Substitutions in a minibinder against a DUF1844 domain-containing protein

The surface this binder covers is mostly helical, with exposed methionine, leucine and tyrosine side chains set among small polar residues and several charged ones. It belongs to a DUF1844 domain-containing protein from Actinomycetota, and the sequence shown may be a single domain of it.

Target sequence: MAKEDKKKKKKVTKGDGEDKELKDKFMKENQGGKEEGTRESEEEMIKKLQEEIDKLTTRDIITQMMMSLSSLAYKKMGIPIGVNDKYKDKQQAKLAIDAFDALLKVLMDEISAGEKENLKSSLSNLQINFVKAFS

Starting minibinder, 78 residues: SVEEALEELKPFLRRAYEASPDKEELREIAEELREVVREAPESIGISEPMVDDGLRMIESSPPRRAKFLLFSLVLELI

Computed backbone of the complex, before any changes:
Amino acid sequence: MAKEDKKKKKKVTKGDGEDKELKDKFMKENQGGKEEGTRESEEEMIKKLQEEIDKLTTRDIITQMMMSLSSLAYKKMGIPIGVNDKYKDKQQAKLAIDAFDALLKVLMDEISAGEKENLKSSLSNLQINFVKAFS
Amino acid sequence: SVEEALEELKPFLRRAYEASPDKEELREIAEELREVVREAPESIGISEPMVDDGLRMIESSPPRRAKFLLFSLVLELI
């Protein structure tokens, strides 16, 4: 039922008939009645994911941690209003924002100027929304 | 509906995983993701400012980081 013909092939398959044929073969080879698009490659997918993780730098991981902290902070600020009100918690929102700020200070000299400016903008947005949420 | 929006979001996880660390491919996926998020009902609980910030982080990052961040953003949304 949830067979992965949702591969959104209208984008990737636009590239080439060979690529589409290979992907179709891959999907059909796994059809034994229980296949998802990645079934045969489940072990291969895990291996490839592990290889990708092994290439990540500390900068990559810290940036992702900052993204997660931002998500948590907005939730603890009760945003969207009316939806996340039950999660609203000033102290936890402040902690998440303060942690974001601290990690930004650690990253500041390790990332490009463009990345730095975007993260500073994110911190500013978090701080602005914090004041609005708890004023 | 919330269920319809979640069903539209879930395929993005595989797309982010399968994408090359290529900024043009990642940008295309991110733009489609933004559209799905924009049309999602508010009751799904997605914070638009968070998504906007995340997408800017992806756009400003080198390719491998951008791919990882896109994957991570989708995980935050589902």
């Amino acid at each position: 039922m949830a067979k992965e013909d949702k591969k959104k092939k209208k984008k990737v398959t636009k590239g080439d008939g060979e690529d589409k044929e290979l992907k179709d073969k891959f999907m059909k080879e796994n059809q034994g009645g229980k296949e998802e698009g990645t079934r045969e490659s489940e072990e291969e997918m895990i291996k490839k994911l592990q290889e990708e993780i092994d290439k990540l730098t500390t900068r990559d991981i810290i940036t992702q941690m900052m993204m997660s902290l931002s998500s948590l902070a907005y939730k603890k600020m009760g945003i969207p209003i009316g939806v996340n009100d039950k999660y609203k918690d000033k102290q936890q929102a402040k902690l998440a924002i303060d942690a974001f700020d601290a990690l930004l200070k650690v990253l500041m000299d390790e990332i490009s100027a463009g990345e730095k400016e975007n993260l500073k903008s994110s911190l500013s947005n978090l701080q602005i929304n914090f004041v609005k949420a708890f004023s | 509906s919330v269920e319809e929006a979640l069903e539209e979001l879930k395929p993005f996880l595989r797309r982010a995983y399968e994408a090359s660390p290529d900024k043009e491919e990642l940008r295309e996926i991110a733009e489609e993701l933004r559209e799905v998020v924009r049309e999602a009902p508010e009751s799904i609980g997605i914070s638009e400012p968070m998504v906007d910030d995340g997408l800017r982080m992806i756009e400003s990052s080198p390719p491998r980081r951008a791919k990882f961040l896109l994957f991570s953003l989708v995980l935050e949304l589902i």

Every structure and binding effect described here comes from computation rather than measurement.

At the start, binder helix 3 lays Pro49 and Met50 against target Tyr74, and Met57 against target Met67, Phe100 and Leu119. Binder helix 4 runs along the target from Glu52 to Ser71, while helix 1 reaches target Met45 and Leu49 through Tyr17. Each trial makes substitutions in the parent sequence, meaning the best binder so far, and is judged against it.

In trial 1, p.Arg56Asn/p.Phe68Tyr makes predicted binding little different. Binder position 56 only grazes the target with either side chain. Binder Phe68 rests against target Leu56, Asp60, Ile61 and Gln64, whereas tyrosine keeps only Leu56. A new hydrogen bond from binder Asp53 to target Tyr74 may help offset that loss. The parent sequence is unchanged.

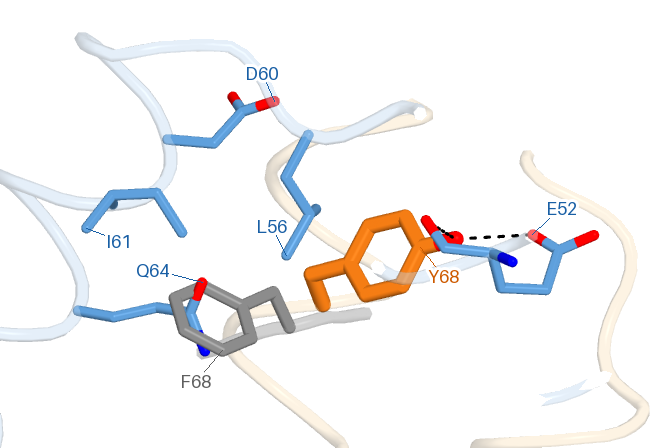
Binder p.Phe68Tyr, with the old side chain in gray, the new one in orange, and target residues including Leu56, Asp60, Ile61 and Gln64 in blue. Dashes in these pictures mark polar contacts in a single prediction; the text follows the consensus of the predictions, so the two can differ.

A quick look at p.Leu69Trp, trial 2: it seems to hurt predicted binding badly. Binder Leu69 sits against target Thr63, Gln64 and Met67. Tryptophan loses Gln64, and nearby packing suffers too, as binder Met57 comes off target Met67 and binder Arg65 stops packing against target Asp60 and Thr63. The large ring probably crowds a closely fitted region.

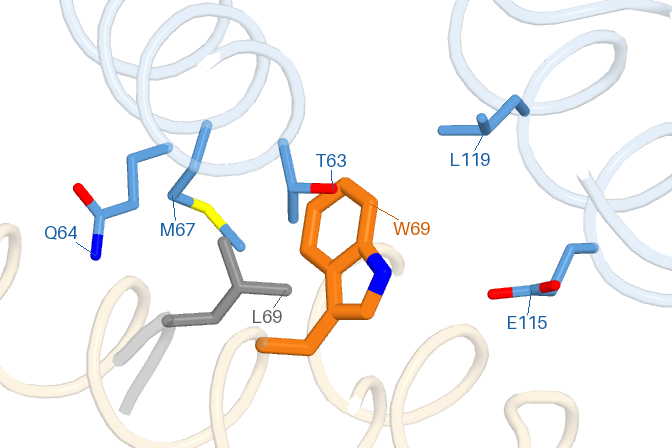
Binder p.Leu69Trp with target Thr63, Gln64 and Met67.

In trial 3, it seems from the prediction that the p.Met57Leu/p.Leu69Ile variant binds less strongly than the parent sequence. Binder Leu57 keeps target Leu119 but trades methionine's other hydrophobic partners, Met67 and Phe100, for the polar Thr63 and Glu115. Binder Ile69 loses target Gln64. Both substitutions preserve hydrophobicity, so reach and branching probably matter, although their separate effects are unknown.

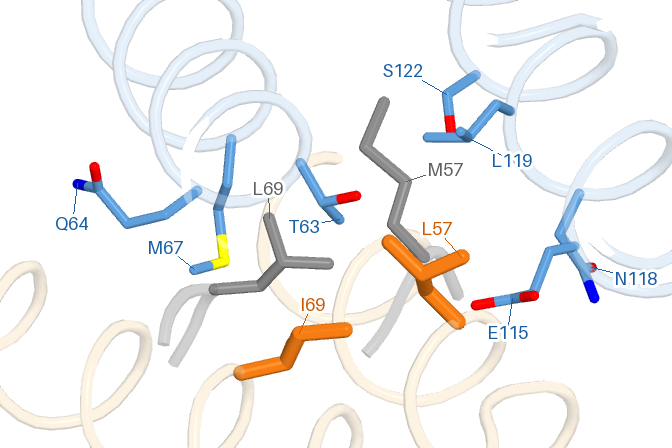
Binder p.Met57Leu/p.Leu69Ile with target Thr63, Gln64, Met67, Glu115 and Leu119.

In trial 4, p.Leu73Trp makes predicted binding much weaker. Both side chains touch target Met67, so the added bulk finds no new partner. Meanwhile binder Ser47 and Met50 both leave target Tyr74, with the serine moving to target Ile79 and Pro80. Accommodating tryptophan appears to disturb packing farther along the interface.

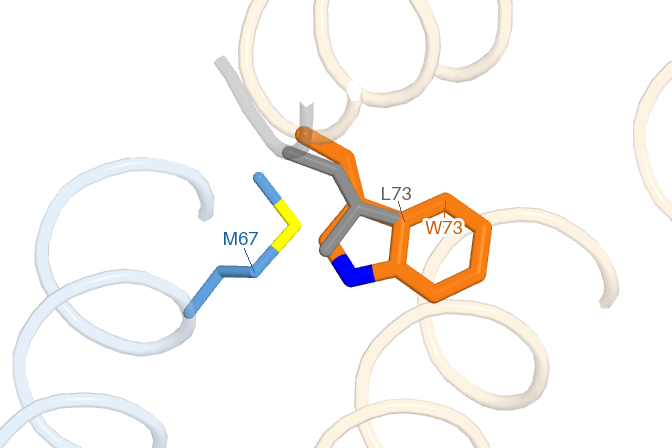
Binder p.Leu73Trp with target Met67.

A first reading of p.Arg65Asn, trial 5: it seems to hurt modelled binding severely. Binder Arg65 forms salt bridges with target Asp60 and Glu115 and lies against Thr63, despite the nearby positive charge of target Arg59. Short, neutral asparagine retains only packing against Asp60, and binder Phe68 also loses target Asp60 and Ile61. Losing both charge and reach is the likely cost.

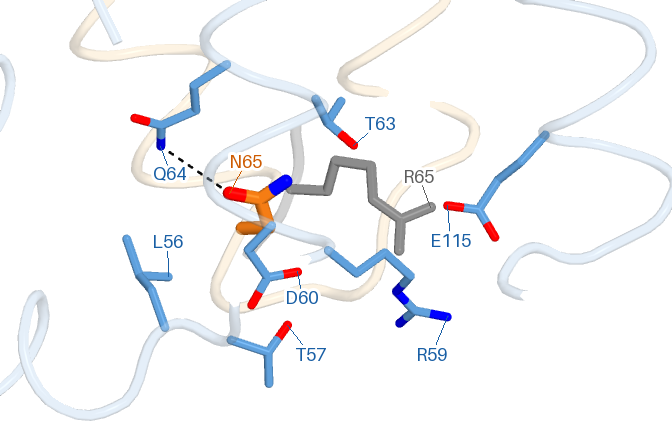
Binder p.Arg65Asn with target Arg59, Asp60, Thr63 and Glu115.

In trial 6, the p.Glu32Met/p.Arg65Lys variant is predicted to bind about as strongly as the parent sequence, and is not kept. Binder position 32 has no lasting target contact before or after. Binder Lys65 gives up the salt bridge to target Asp60, but still touches that residue, keeps the bridge to Glu115 and hydrogen-bonds to Thr63. Set beside asparagine, this suggests that a long, positive side chain reaching target Glu115 matters more than arginine itself.

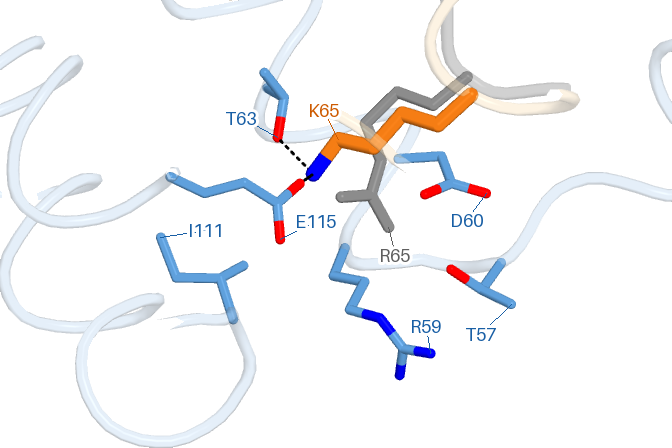
Binder p.Arg65Lys with target Arg59, Asp60, Thr63 and Glu115.

In trial 7, p.Leu75Met makes predicted binding stronger. Binder Leu75 has no stable partner on the target, whereas methionine lies against target Leu22 and Lys25, and its backbone hydrogen-bonds to Lys25. The longer, flexible side chain plausibly reaches nonpolar surface that leucine misses, including the lysine's hydrocarbon stem. The gain comes despite binder Tyr17 losing its hydrogen bond to the backbone of target Met45. This variant becomes the parent sequence.

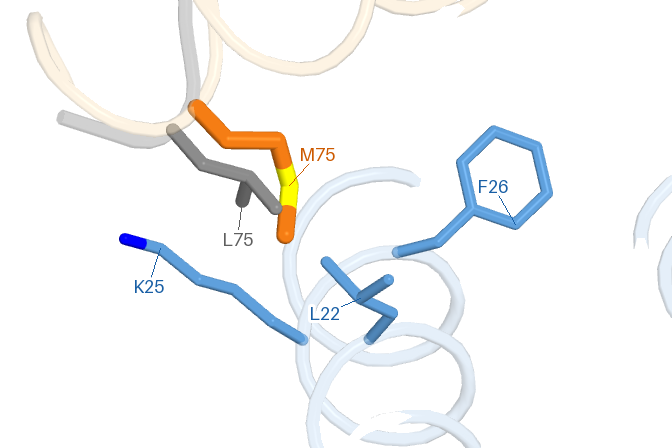
Binder p.Leu75Met with target Leu22, Lys25 and Phe26.

A quick pass on p.Arg64Gly/p.Lys67Arg, trial 8: it seems to hurt predicted binding. In the current parent sequence, binder Arg64 leans on target Leu56, a contact that glycine loses. Binder Lys67 only brushes target Glu52, and arginine turns this into a salt bridge. Lost packing and glycine's tendency to loosen helices may outweigh the new bridge, but neither substitution is tested alone.

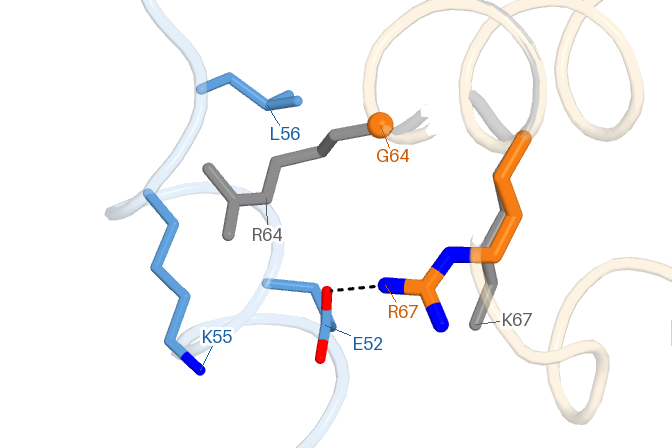
Binder p.Arg64Gly/p.Lys67Arg with target Glu52, Lys55 and Leu56.

In trial 9, it seems that the modelled p.Pro41Ser/p.Ile46Val variant binds less strongly than the parent sequence. Both are binder loop positions. Residue 41 makes no consistent target contact in either form, and residue 46 just skims target Pro80 in both. The contacts do not explain the decline, though removing proline might make the loop less rigid.

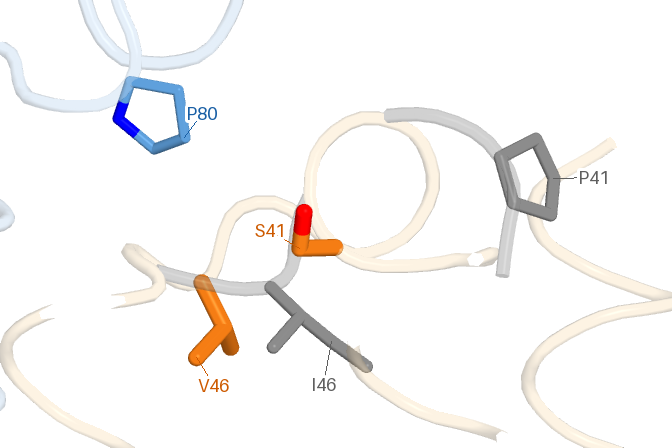
Binder p.Pro41Ser/p.Ile46Val with target Pro80.

In trial 10, p.Tyr17Val/p.Ile46Val makes computed binding stronger. Binder Tyr17 lies against target Phe26 and Leu49, while the smaller valine settles among target Met45, Lys48 and Leu49. Further packing appears between binder Arg14 and target Met45, binder Lys67 and target Glu52, and binder Phe71 and target Leu49. Binder Val46 still hardly meets target Pro80. A compact residue at position 17 may let the helices sit closer, although no variant isolates that change. Both substitutions join Met75 in the parent sequence.

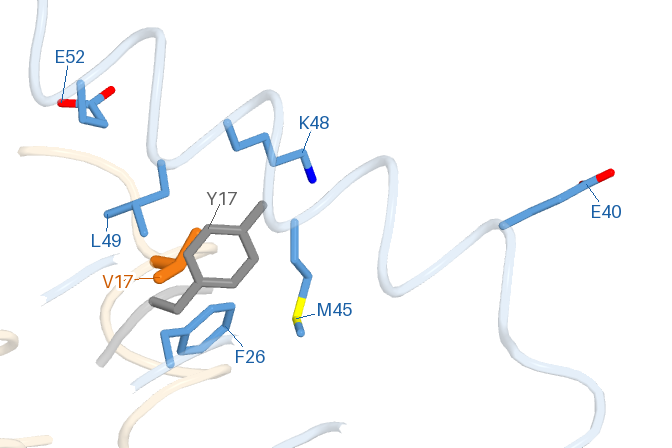
Binder p.Tyr17Val with target Phe26, Met45, Lys48 and Leu49.

A brief look at p.Ser47Asp, trial 11: it seems to hurt predicted binding greatly. Binder Ser47, in a loop, nestles against target Tyr74 and Ile79. Aspartate leaves Tyr74 and sits against Ile79 and Pro80, a nonpolar setting that probably suits its charge poorly. Elsewhere, binder Leu13 loses target Phe26 and binder Met75 loses target Leu22.

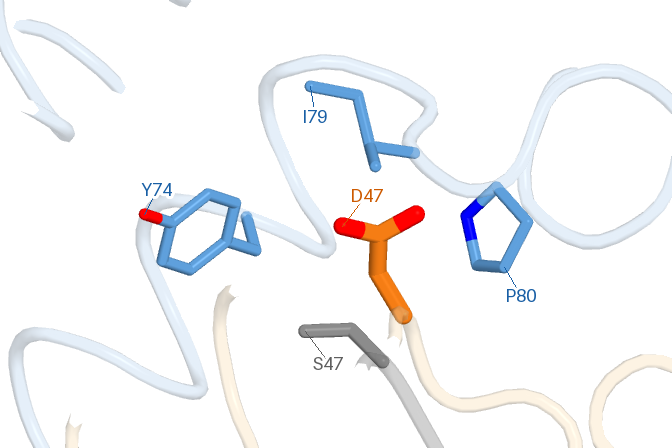
Binder p.Ser47Asp with target Tyr74, Ile79 and Pro80.

In trial 12, the p.Glu3Trp/p.Arg64Asp variant is expected to bind far less strongly than the parent sequence. Binder position 3 has no persistent target contact either way. Binder Arg64 here forms a salt bridge with target Glu52 and lies along Lys55, and aspartate does neither. The binder shifts on the target, and its Lys67, Phe71 and Met75 lose packing against target Glu52, Phe26 and Leu22, respectively. Charge reversal near Glu52 is a plausible cause, though the tryptophan may contribute.

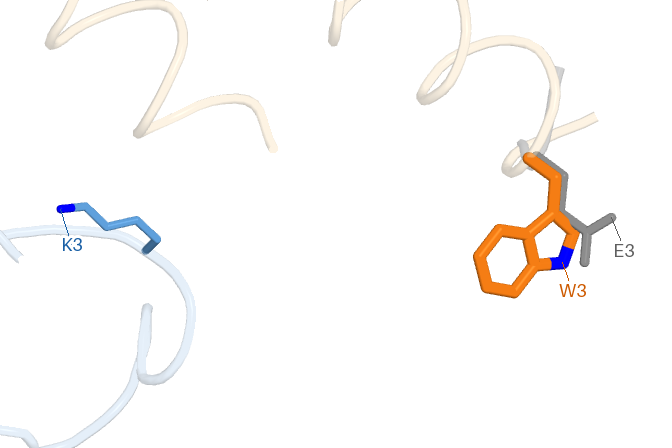
Binder p.Glu3Trp with target Lys3.

In trial 13, p.Ile78Leu makes essentially no difference to predicted binding. The binder's terminal residue rests on target Glu29 with either side chain, so the position of the branch seems unimportant here. The parent sequence keeps isoleucine.

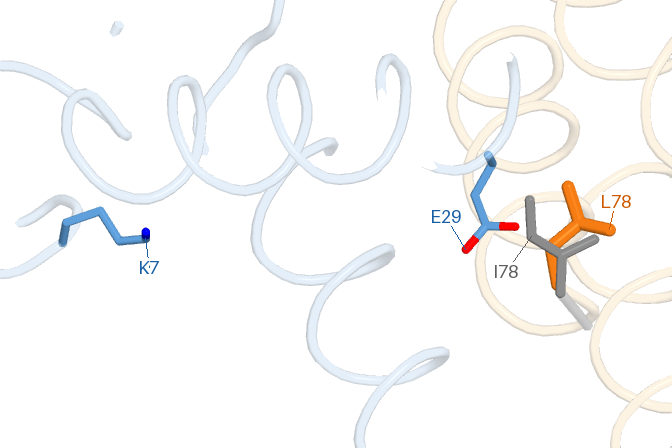
Binder p.Ile78Leu with target Lys7 and Glu29.

A quick pass on p.Gly45Leu, trial 14: it seems to hurt modelled binding. Binder Gly45 makes only glancing contact with target Pro80, Val83 and Asn84. With leucine, the binder backbone gains a hydrogen bond to Asn84, so the contacts do not account for the result. The loop may depend on a backbone shape that glycine adopts more easily.

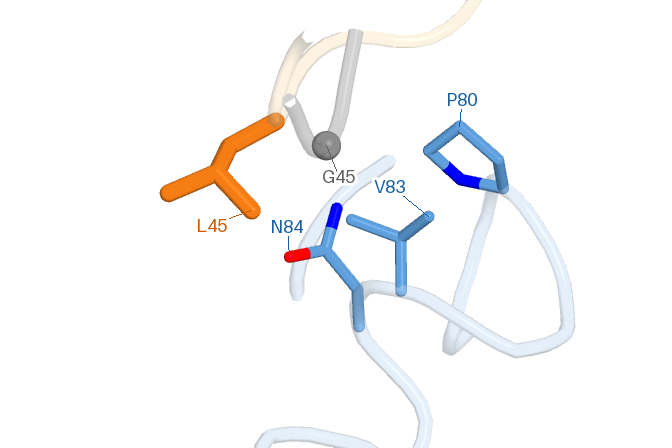
Binder p.Gly45Leu with target Pro80, Val83 and Asn84.

In trial 15, it seems from the prediction that the p.Val2Asp/p.Pro49Met variant binds less strongly than the parent sequence. Binder position 2 has no regular target partner in either form. Binder Met49 keeps proline's contact with target Tyr74 and adds target Ile79 and Asn129, which leaves the decline unexplained by contacts. Proline may help shape the start of helix 3, or the aspartate may carry its own cost.

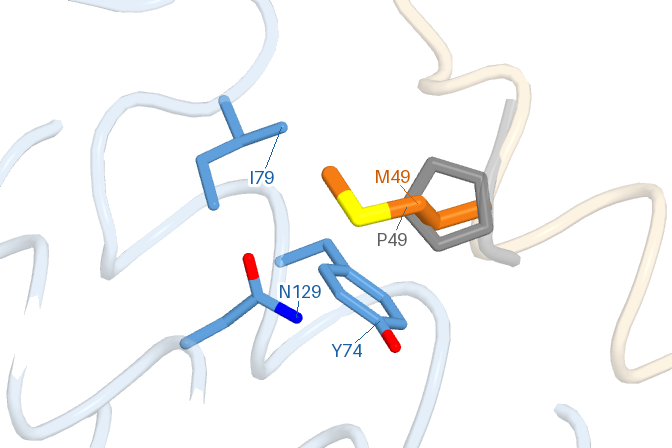
Binder p.Pro49Met with target Tyr74, Ile79 and Asn129.

In trial 16, p.Arg56Asn/p.Phe71Tyr leaves predicted binding about the same. Binder position 56 again stays at the fringe of the interface. Binder Phe71 touches target Leu22, Phe26 and Leu49, while tyrosine keeps only Leu49, and binder Leu13 also loses target Phe26. The contacts do not show why these losses are tolerated. Neither substitution is kept.

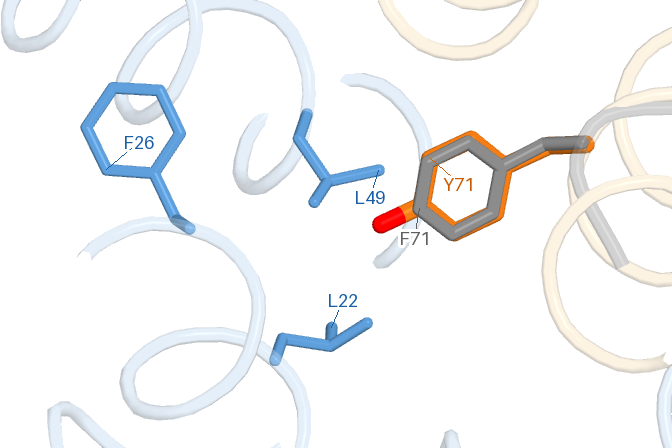
Binder p.Phe71Tyr with target Leu22, Phe26 and Leu49.

The best design overall comes from trial 10 and carries p.Tyr17Val/p.Ile46Val/p.Leu75Met. It is predicted to bind far better than the starting design, and its interface is modelled with confidence.

Final sequence: SVEEALEELKPFLRRAVEASPDKEELREIAEELREVVREAPESIGVSEPMVDDGLRMIESSPPRRAKFLLFSLVMELI

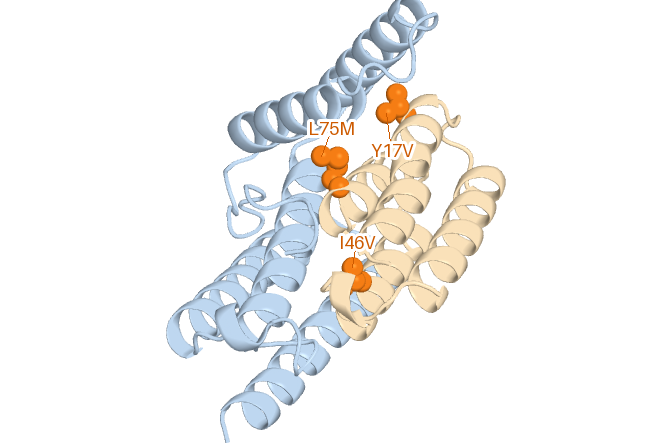
The whole final complex, with the target in pale blue, the binder in pale orange and the side chains that differ from the start as orange spheres.

Against this target, the predictions favor a closely fitted hydrophobic center, with binder Met57, Leu69 and Leu73 gathered around target Met67. Tryptophan at 69 or 73 is strongly disfavored, and even the conservative pairing of Leu57 with Ile69 fares worse. Beside that center they favor long, positive side chains: arginine or lysine at binder position 65, facing target Asp60 and Glu115, and arginine at 64, near target Glu52. Variants that remove either charge do poorly.

The predicted gains lie around target Leu22, Lys25, Met45 and Leu49, with a flexible methionine at binder position 75 and a compact valine at 17, the latter tested only alongside Val46. Near target Tyr74 and the adjoining loop, the predictions favor keeping binder Gly45, Ser47 and probably Pro49, and avoiding bulk at 45 or negative charge at 47. Binder positions 56 and 78, and the aromatic positions 68 and 71, tolerate the alternatives tried without benefit. Throughout, the predictions favor side chains whose size, reach and charge match the local surface, and an added contact alone is no assurance of improvement.